Target, a thioesterase domain-containing protein: MAILTYQGVVYPAQCDAMGHMNVQFYIAAFDQSLWHLMAACGYSAAWITERRQGWADRRYEIDFRQELPVGSLFEIRSSVVRVGRTSLSTRHSLTNKADGVLCAELLAVSVYFDLAARQSLPLPPEILEGAEKLNG

Starting design, a 69-residue minibinder: SEPPSIKKIIIEFSKSGNAIVRILYKNGEFREFANLTEEELKDLFANLPFFSENFDIEDEDEPFFDLDD

A model of the two together, with the target as the first chain:
């Protein structure tokens, strides 16, 4: 099940000379969507300090399908596609709100991580339960 | 002439936080940038149309994180 994880608009300052949104801003929007999806799975940013637990990026795979011109409204909808022992694989689909066209898609692998020991951890039960509800 | 359109970007991160970036263009062209720091990664994406051919620092990648085994 995909949920809304980001909404945006393409500002002129975010475009290349051709008038289309630059790669760096697609990545920034996808990063926002990742944080929102992890929160929807049950992760709390408070755990960074309280448990010293967080996420390490392992892999992004981004497909670009359609350019976004200046002024385009877009949204990202995200879902869990695989629940591993220490990792989540997630899908984030960026669409133009005017016509519903899929413009870009991120597949991400995020590893649950002990921030003090700098090593992977099994997903805690709260996240396992939340991630399964968002697994398609 | 216009730079080719990007079809796919793959970013793989090491435990140190350094990255490999692989870019596939719609015309079939392929580029790889190894051992990028966070700052270099941001610079690459901010300037990709102009500088995609100018960064070619070959180095062995950092080990990847363990995935579910």
């Amino acid at each position: 099940m995909a949920i809304l994880t980001y909404q945006g608009v393409v500002y002129p300052a975010q475009c290349d000379a051709m008038g289309h949104m630059n790669v760096q801003f697609y990545i920034a929007a996808f990063d926002q969507s990742l944080w929102h999806l992890m929160a929807a799975c049950g992760y709390s940013a408070a755990w960074i300090t309280e448990r010293r637990q967080g996420w390490a990026d392992r892999r992004y795979e981004i497909d670009f399908r359609q350019e976004l011109p200046v002024g385009s409204l877009f949204e990202i909808r995200s879902s869990v596609v695989r629940v591993g022992r220490t990792s989540l694989s997630t899908r984030h689909s960026l669409t133009n709100k005017a016509d519903g066209v899929l413009c870009a898609e991120l597949l991400a692998v995020s590893v649950y991580f002990d921030l003090a020991a700098r090593q992977s951890l099994p997903l805690p039960p709260e996240i396992l339960e939340g991630a399964e509800k968002l697994n398609g | 002439s216009e730079p080719p359109s990007i079809k796919k970007i793959i970013i793989e991160f090491s435990k140190s936080g350094n990255a490999i970036v692989r870019i596939l263009y719609k015309n079939g062209e392929f580029r790889e940038f190894a051992n990028l720091t966070e700052e270099e990664l941001k610079d690459l994406f901010a300037n990709l149309p102009f500088f995609s051919e100018n960064f070619d620092i070959e180095d062995e990648d950092e080990p990847f994180f363990d995935l579910d085994d």

The site centred on the target strand running through Arg58, Tyr60, Ile62 and Phe64. The binder's first strand paired with it through backbone hydrogen bonds, while binder Lys8 and Glu12 formed salt bridges alongside. Binder Phe45 rested on target helix residues Val23, Gln24 and Ile27, and the binder's C-terminal tail lay across target Arg58, Arg85, Val111 and Phe113. All structures and binding effects here are model predictions, and experiments might show something different.

## Variant 1: Phe64Thr and Leu67Met

In the binder's tail, Phe64 lay against target Arg58, and Leu67 against Arg58 and Val111. The variant was predicted to perform about as well as the starting design, which remained the current lead. Neither new residue held a steady contact, and binder Phe65 left target Phe113, suggesting that this packing contributed little.

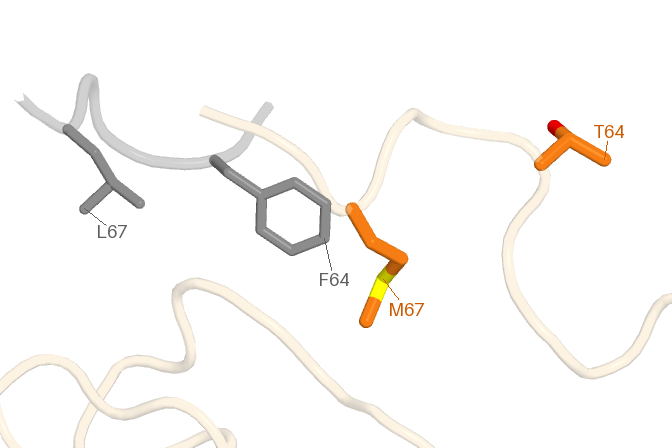
Leu67Met and Phe64Thr, with the old binder overlaid on the new pose, old side chains gray and new ones orange; target residues, blue in other close-ups, are too distant to be drawn. These views use one predicted model apiece and draw its polar contacts as dashes; the text goes by what most predictions agree on, which may be fewer bonds.

## Variant 2: Glu12Phe and Phe64Tyr

Binder Glu12, on the first strand, formed a salt bridge with target Arg59, while binder Phe64 touched Arg58. The predicted call was reduced binding. Phe12 still leaned on Arg59 but could not pair with its charge, and Tyr64 found no stable partner. Losing the glutamate may have mattered, though the two effects could not be separated.

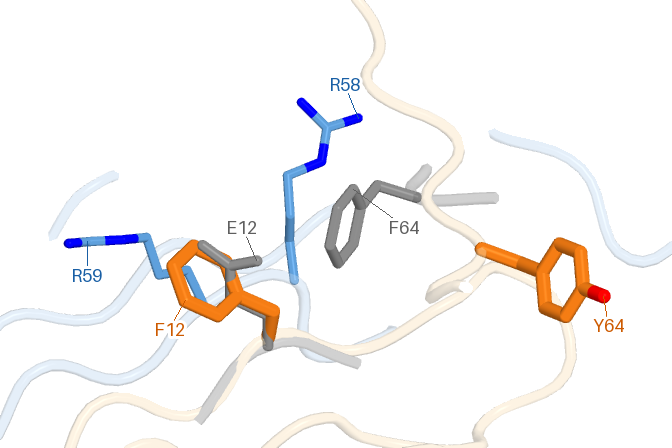
Glu12Phe and Phe64Tyr, with target Arg58 and Arg59.

## Variant 3: Asp68Leu

Asp68, in the tail, touched target Gly84 and Arg85 and hydrogen-bonded to the backbone of Arg85 and Thr86. Modelled target engagement was comparable to the current lead's. Leucine, whose side chain cannot form hydrogen bonds, made no lasting contact. An exposed tail may gain little from bonds that water can also supply.

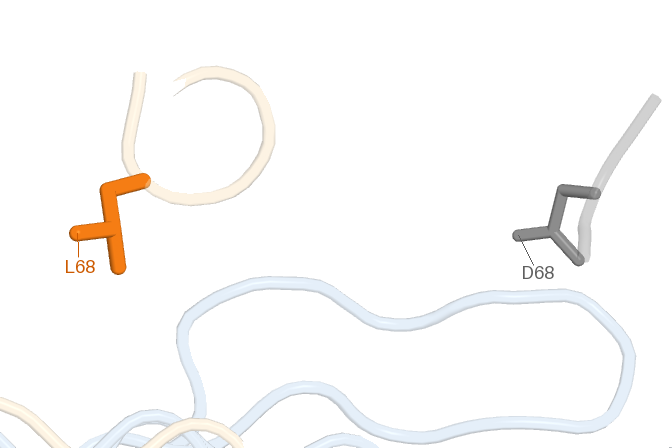
Asp68Leu, with the old binder overlaid on the new pose and no target residue near enough to draw.

## Variant 4: Phe64Thr

Here binder Phe64, which lay on target Arg58, was changed alone. Introducing threonine was predicted to leave binding intact. Thr64 made no steady contact and neighbouring tail contacts loosened, so the ring appeared dispensable.

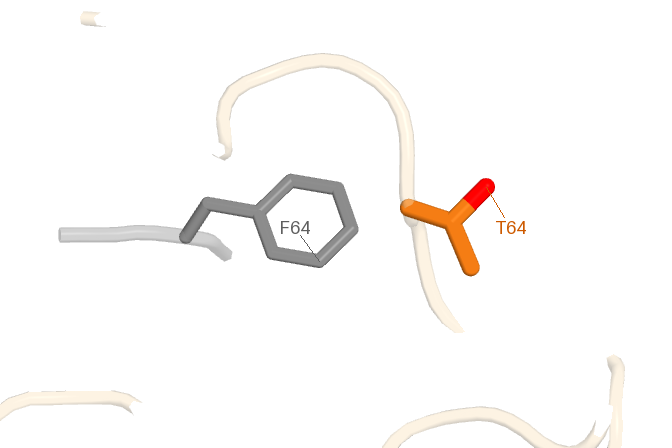
Phe64Thr, with the old binder overlaid on the new pose and no target residue near enough to draw.

## Variant 5: Phe13Glu and Leu48Arg

Phe13, on the first strand, packed against target Asp57, Arg58 and Tyr60, while loop residue Leu48 only grazed Val23. With both mutations in place, the modelled binder plausibly bound far worse. The pose shifted, Glu13 kept only the backbone hydrogen bond to Arg58, and Arg48 had no steady partner. Binder Ile9 and Ile11 also lost packing on target Val23 and Tyr60. Replacing a broad ring with a charge probably contributed, although Arg48 may have too.

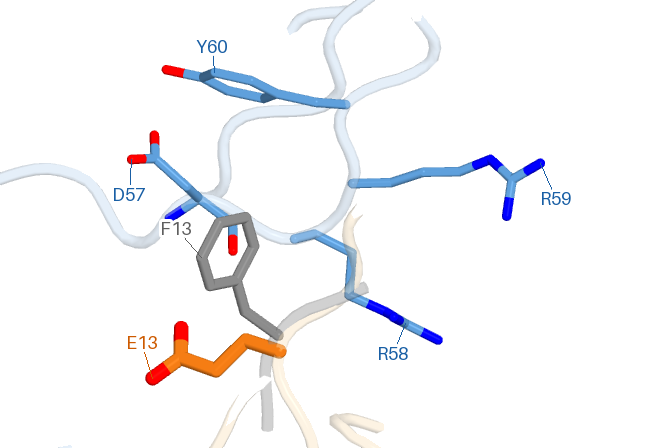
Phe13Glu, with target Asp57, Arg58, Arg59 and Tyr60.

## Variant 6: Ser5Lys and Pro49Asn

Both positions were in loops: Ser5 brushed target Glu67, and Pro49 had no steady contact. Against the target, the variant was predicted to outperform the current lead, and both mutations were carried forward. Lys5 reached Glu67 and formed a salt bridge, while Asn49 stayed off the interface. The new charge pair was the likelier explanation, but neither mutation was tested alone.

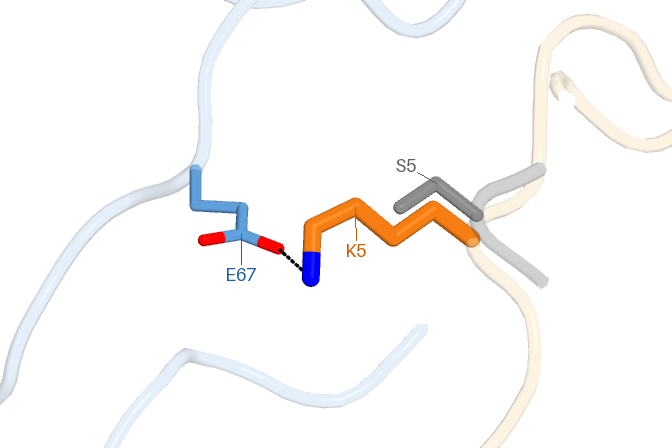
Ser5Lys, with target Glu67.

## Variant 7: Ile10Val and Phe13Leu

On the first strand, Ile10 touched target Glu61, and Phe13 covered Asp57, Arg58 and Tyr60. The prediction was a large reduction in binding. Val10 retained its contact, whereas Leu13 kept Asp57 and Arg58 but no longer reached Tyr60. This suggested that hydrophobicity alone was insufficient at position 13, though a cost from Val10 could not be excluded.

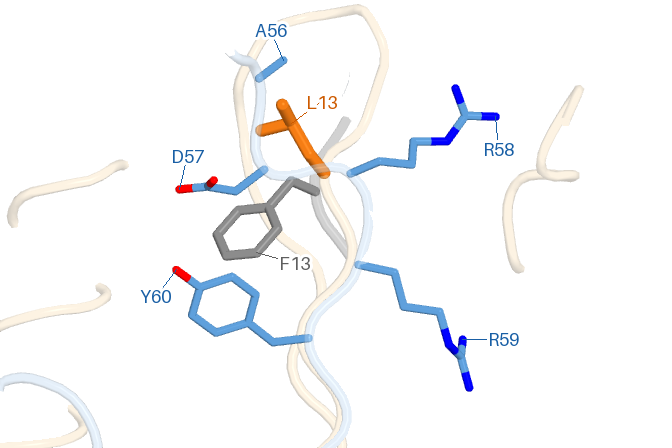
Phe13Leu, with target Ala56, Asp57, Arg58, Arg59 and Tyr60.

## Variant 8: Phe65Met and Asp69Asn

In the tail, Phe65 lay on target Arg58 and bonded to it through its backbone. Asp69 touched Gly84 and Arg85 and hydrogen-bonded to Ser87. Computed engagement fell relative to the current lead. Neither replacement held a steady contact, so losing the ring, the negative charge or both may have loosened the tail.

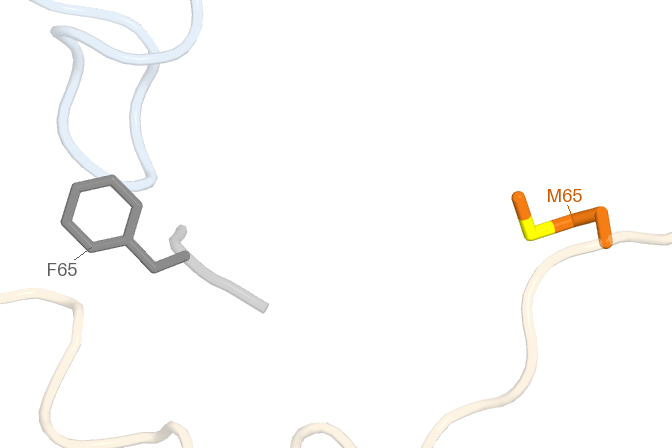
Phe65Met, with the old binder overlaid on the new pose and no target residue near enough to draw.

## Variant 9: Glu2Leu and Ala46Glu

Glu2, near the N-terminus, touched target Met18, and helix residue Ala46 skimmed Gln24. These mutations were expected to leave binding about the same. Leu2 lost Met18 while the longer Glu46 settled against Gln24. The changes may have offset each other, or both may have been minor.

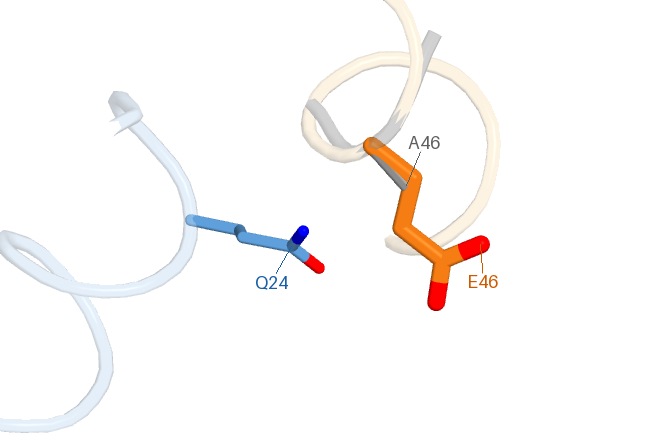
Ala46Glu, with target Gln24.

## Variant 10: Phe13Met and Phe45Tyr

Phe13 lay over target Asp57, Arg58 and Tyr60, and Phe45, in the helix, over Val23, Gln24 and Ile27. With this pair, the binder plausibly bound much more weakly in the model. Met13 kept only backbone-mediated bonding to Arg58, and the more polar Tyr45 lost Val23. Either loss of packing could have driven the drop.

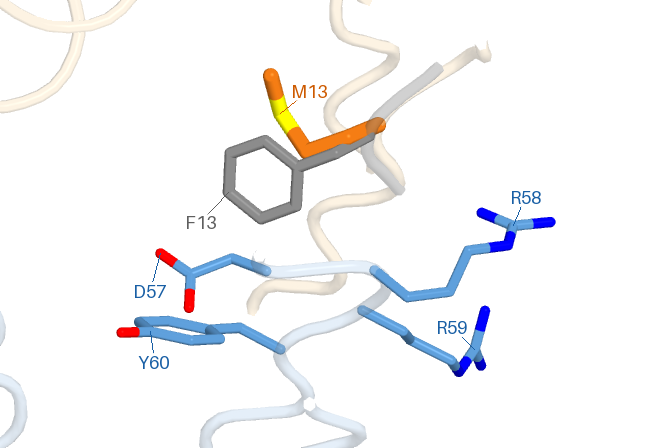
Phe13Met, with target Asp57, Arg58, Arg59 and Tyr60.

## Variant 11: Phe13Lys

This mutation alone replaced the ring that met target Asp57, Arg58 and Tyr60. The variant was predicted to perform worse than the current lead. Lys13 preserved the backbone bond to Arg58 but none of the packing, implying that the side chain mattered beyond the strand pairing.

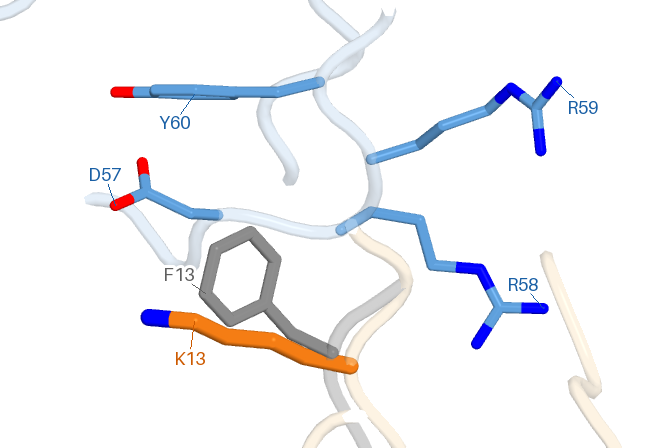
Phe13Lys, with target Asp57, Arg58, Arg59 and Tyr60.

## Variant 12: Glu12Asp

Glu12 paired with target Arg59, and the mutation shortened it while keeping its charge. The computed verdict was weaker binding. Asp12 nevertheless formed salt bridges with both Arg58 and Arg59, while binder Leu67 and Asp69 lost packing on target Val109 and Arg85. The local contacts did not explain the decline, but charge alone was apparently not enough.

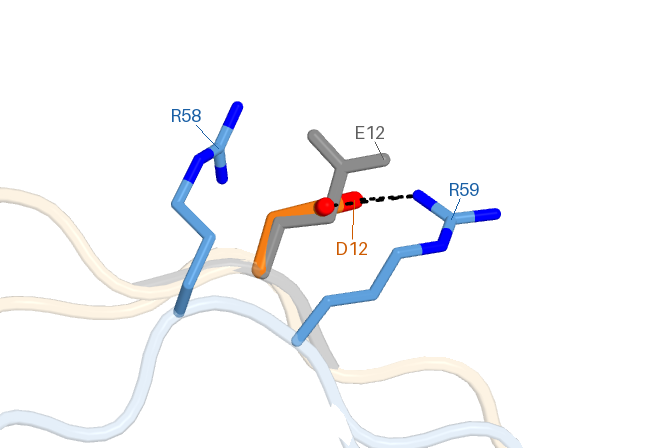
Glu12Asp, with target Arg58 and Arg59.

## Variant 13: Phe13Trp

Phe13, against target Asp57, Arg58 and Tyr60, was exchanged for a larger aromatic residue. Predicted engagement improved, and the variant became the current lead. Trp13 kept those contacts and the backbone bond, and also reached Arg59. Binder Glu12 and Leu48 gained packing on target Arg59 and Val23. The broad indole probably covered this surface more fully, since flat rings pack well against arginine and tyrosine.

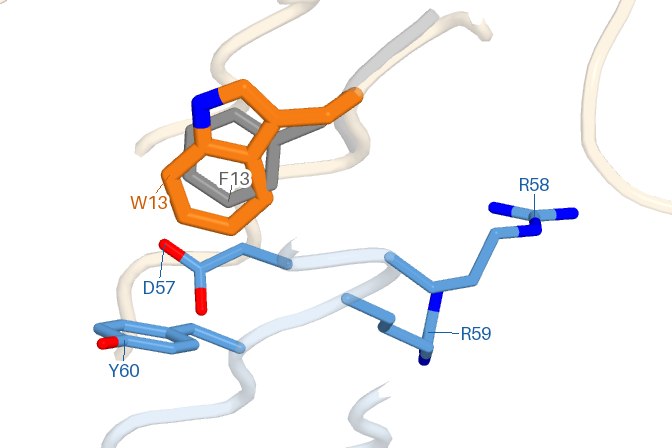
Phe13Trp, with target Asp57, Arg58, Arg59 and Tyr60.

## Variant 14: Lys26Glu and Asp69Tyr

Loop residue Lys26 lightly touched target Phe64 and Arg65. Asp69 now formed a salt bridge with target Arg82, touched Gly84 and bonded to the Arg85 backbone. Introducing both mutations lowered predicted binding. Glu26 had no steady contact, and Tyr69 moved onto target Arg58, which lost its contacts with binder Glu12 and Phe64. Removing the tail's acidic anchor was a plausible cause, though not an isolated one.

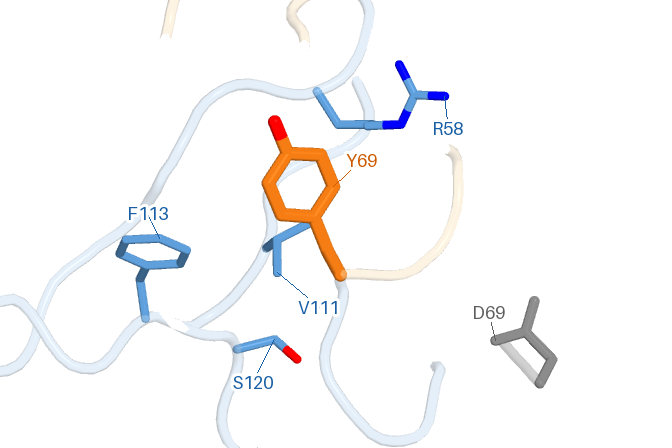
Asp69Tyr, with the old binder overlaid on the new pose, and target Arg58, Val111, Phe113 and Ser120.

## Variant 15: Ile20Val and Asp43Glu

Neither Ile20, on the second strand, nor Asp43, in the helix, steadily touched the target. The modelled variant plausibly bound about as well as the current lead. Both conservative replacements stayed off the interface, which probably explained the tolerance.

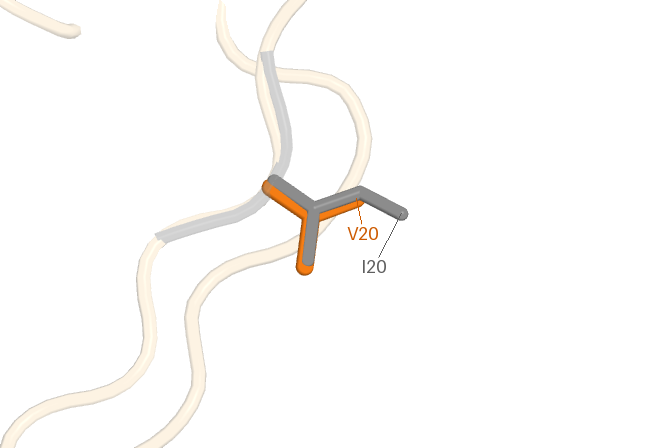
Ile20Val, with no target residue near enough to draw.

## Variant 16: Glu38Arg and Asp56Gly

Helix residue Glu38 and loop residue Asp56 of the binder had no lasting target contacts. The variant was predicted to perform on par with the current lead. The replacements made none either, and binder Leu48 left target Val23, suggesting that neither these charges nor that contact mattered much.

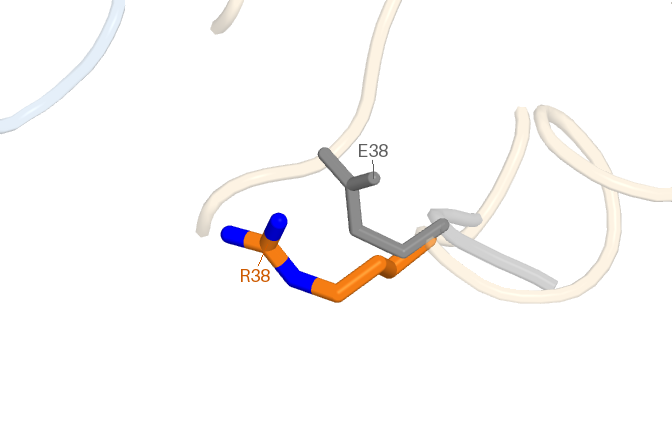
Glu38Arg, with no target residue near enough to draw.

## Variant 17: Glu32Ile

Glu32, on the third strand, had no steady target partner. The predicted call was essentially unchanged binding. Ile32 also stayed clear, and binder Asp69 lost its contacts with target Gly84 and the Arg85 backbone, which were apparently dispensable.

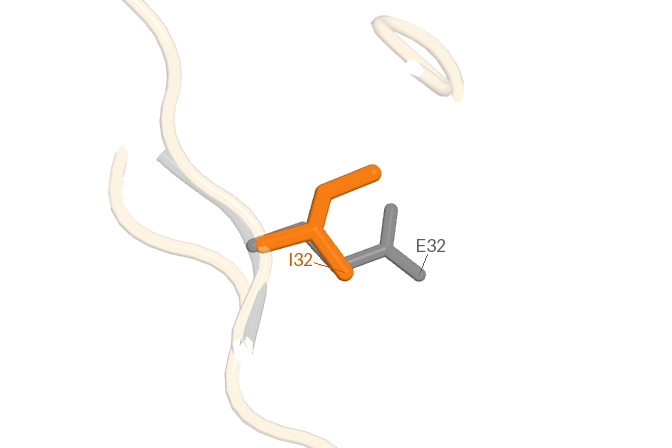
Glu32Ile, with no target residue near enough to draw.

## The resulting design

The best design was variant 13, carrying Ser5Lys, Phe13Trp and Pro49Asn. It was predicted to bind better than the start, with a confidently modelled interface.

Final sequence: SEPPKIKKIIIEWSKSGNAIVRILYKNGEFREFANLTEEELKDLFANLNFFSENFDIEDEDEPFFDLDD

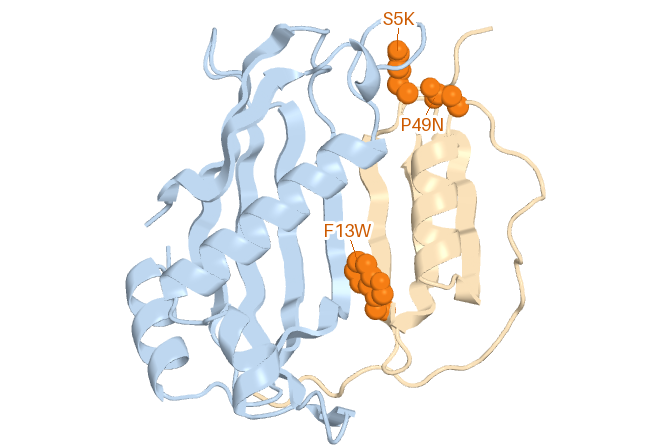
The whole final complex, with the target pale blue, the binder pale orange and side chains that differ from the start as orange spheres.

## What this target wants from a binder

The predictions favored a strand paired with target Arg58 through Phe64, carrying a large aromatic side chain at binder position 13. Tryptophan did best there, and every variant with a non-aromatic replacement did worse. Glutamate was preferred at position 12, beside target Arg59, where even aspartate fell short. Lysine at position 5, facing target Glu67, looked useful, although it was only tested together with Asn49.

Binder Lys8, against target Glu61 and Asp63, and Ile9 and Ile11, against target Phe64 and Tyr60, also lined the interface but were never varied. Evidence from paired mutations supported keeping Phe45 on the target helix, along with Phe65 and an acidic residue 69 in the tail. Binder positions 64, 67 and 68 tolerated some substitutions, as did several away from the site. The clearest things to avoid were an aliphatic or charged residue at position 13 and the assumption that extra salt bridges must improve predicted binding.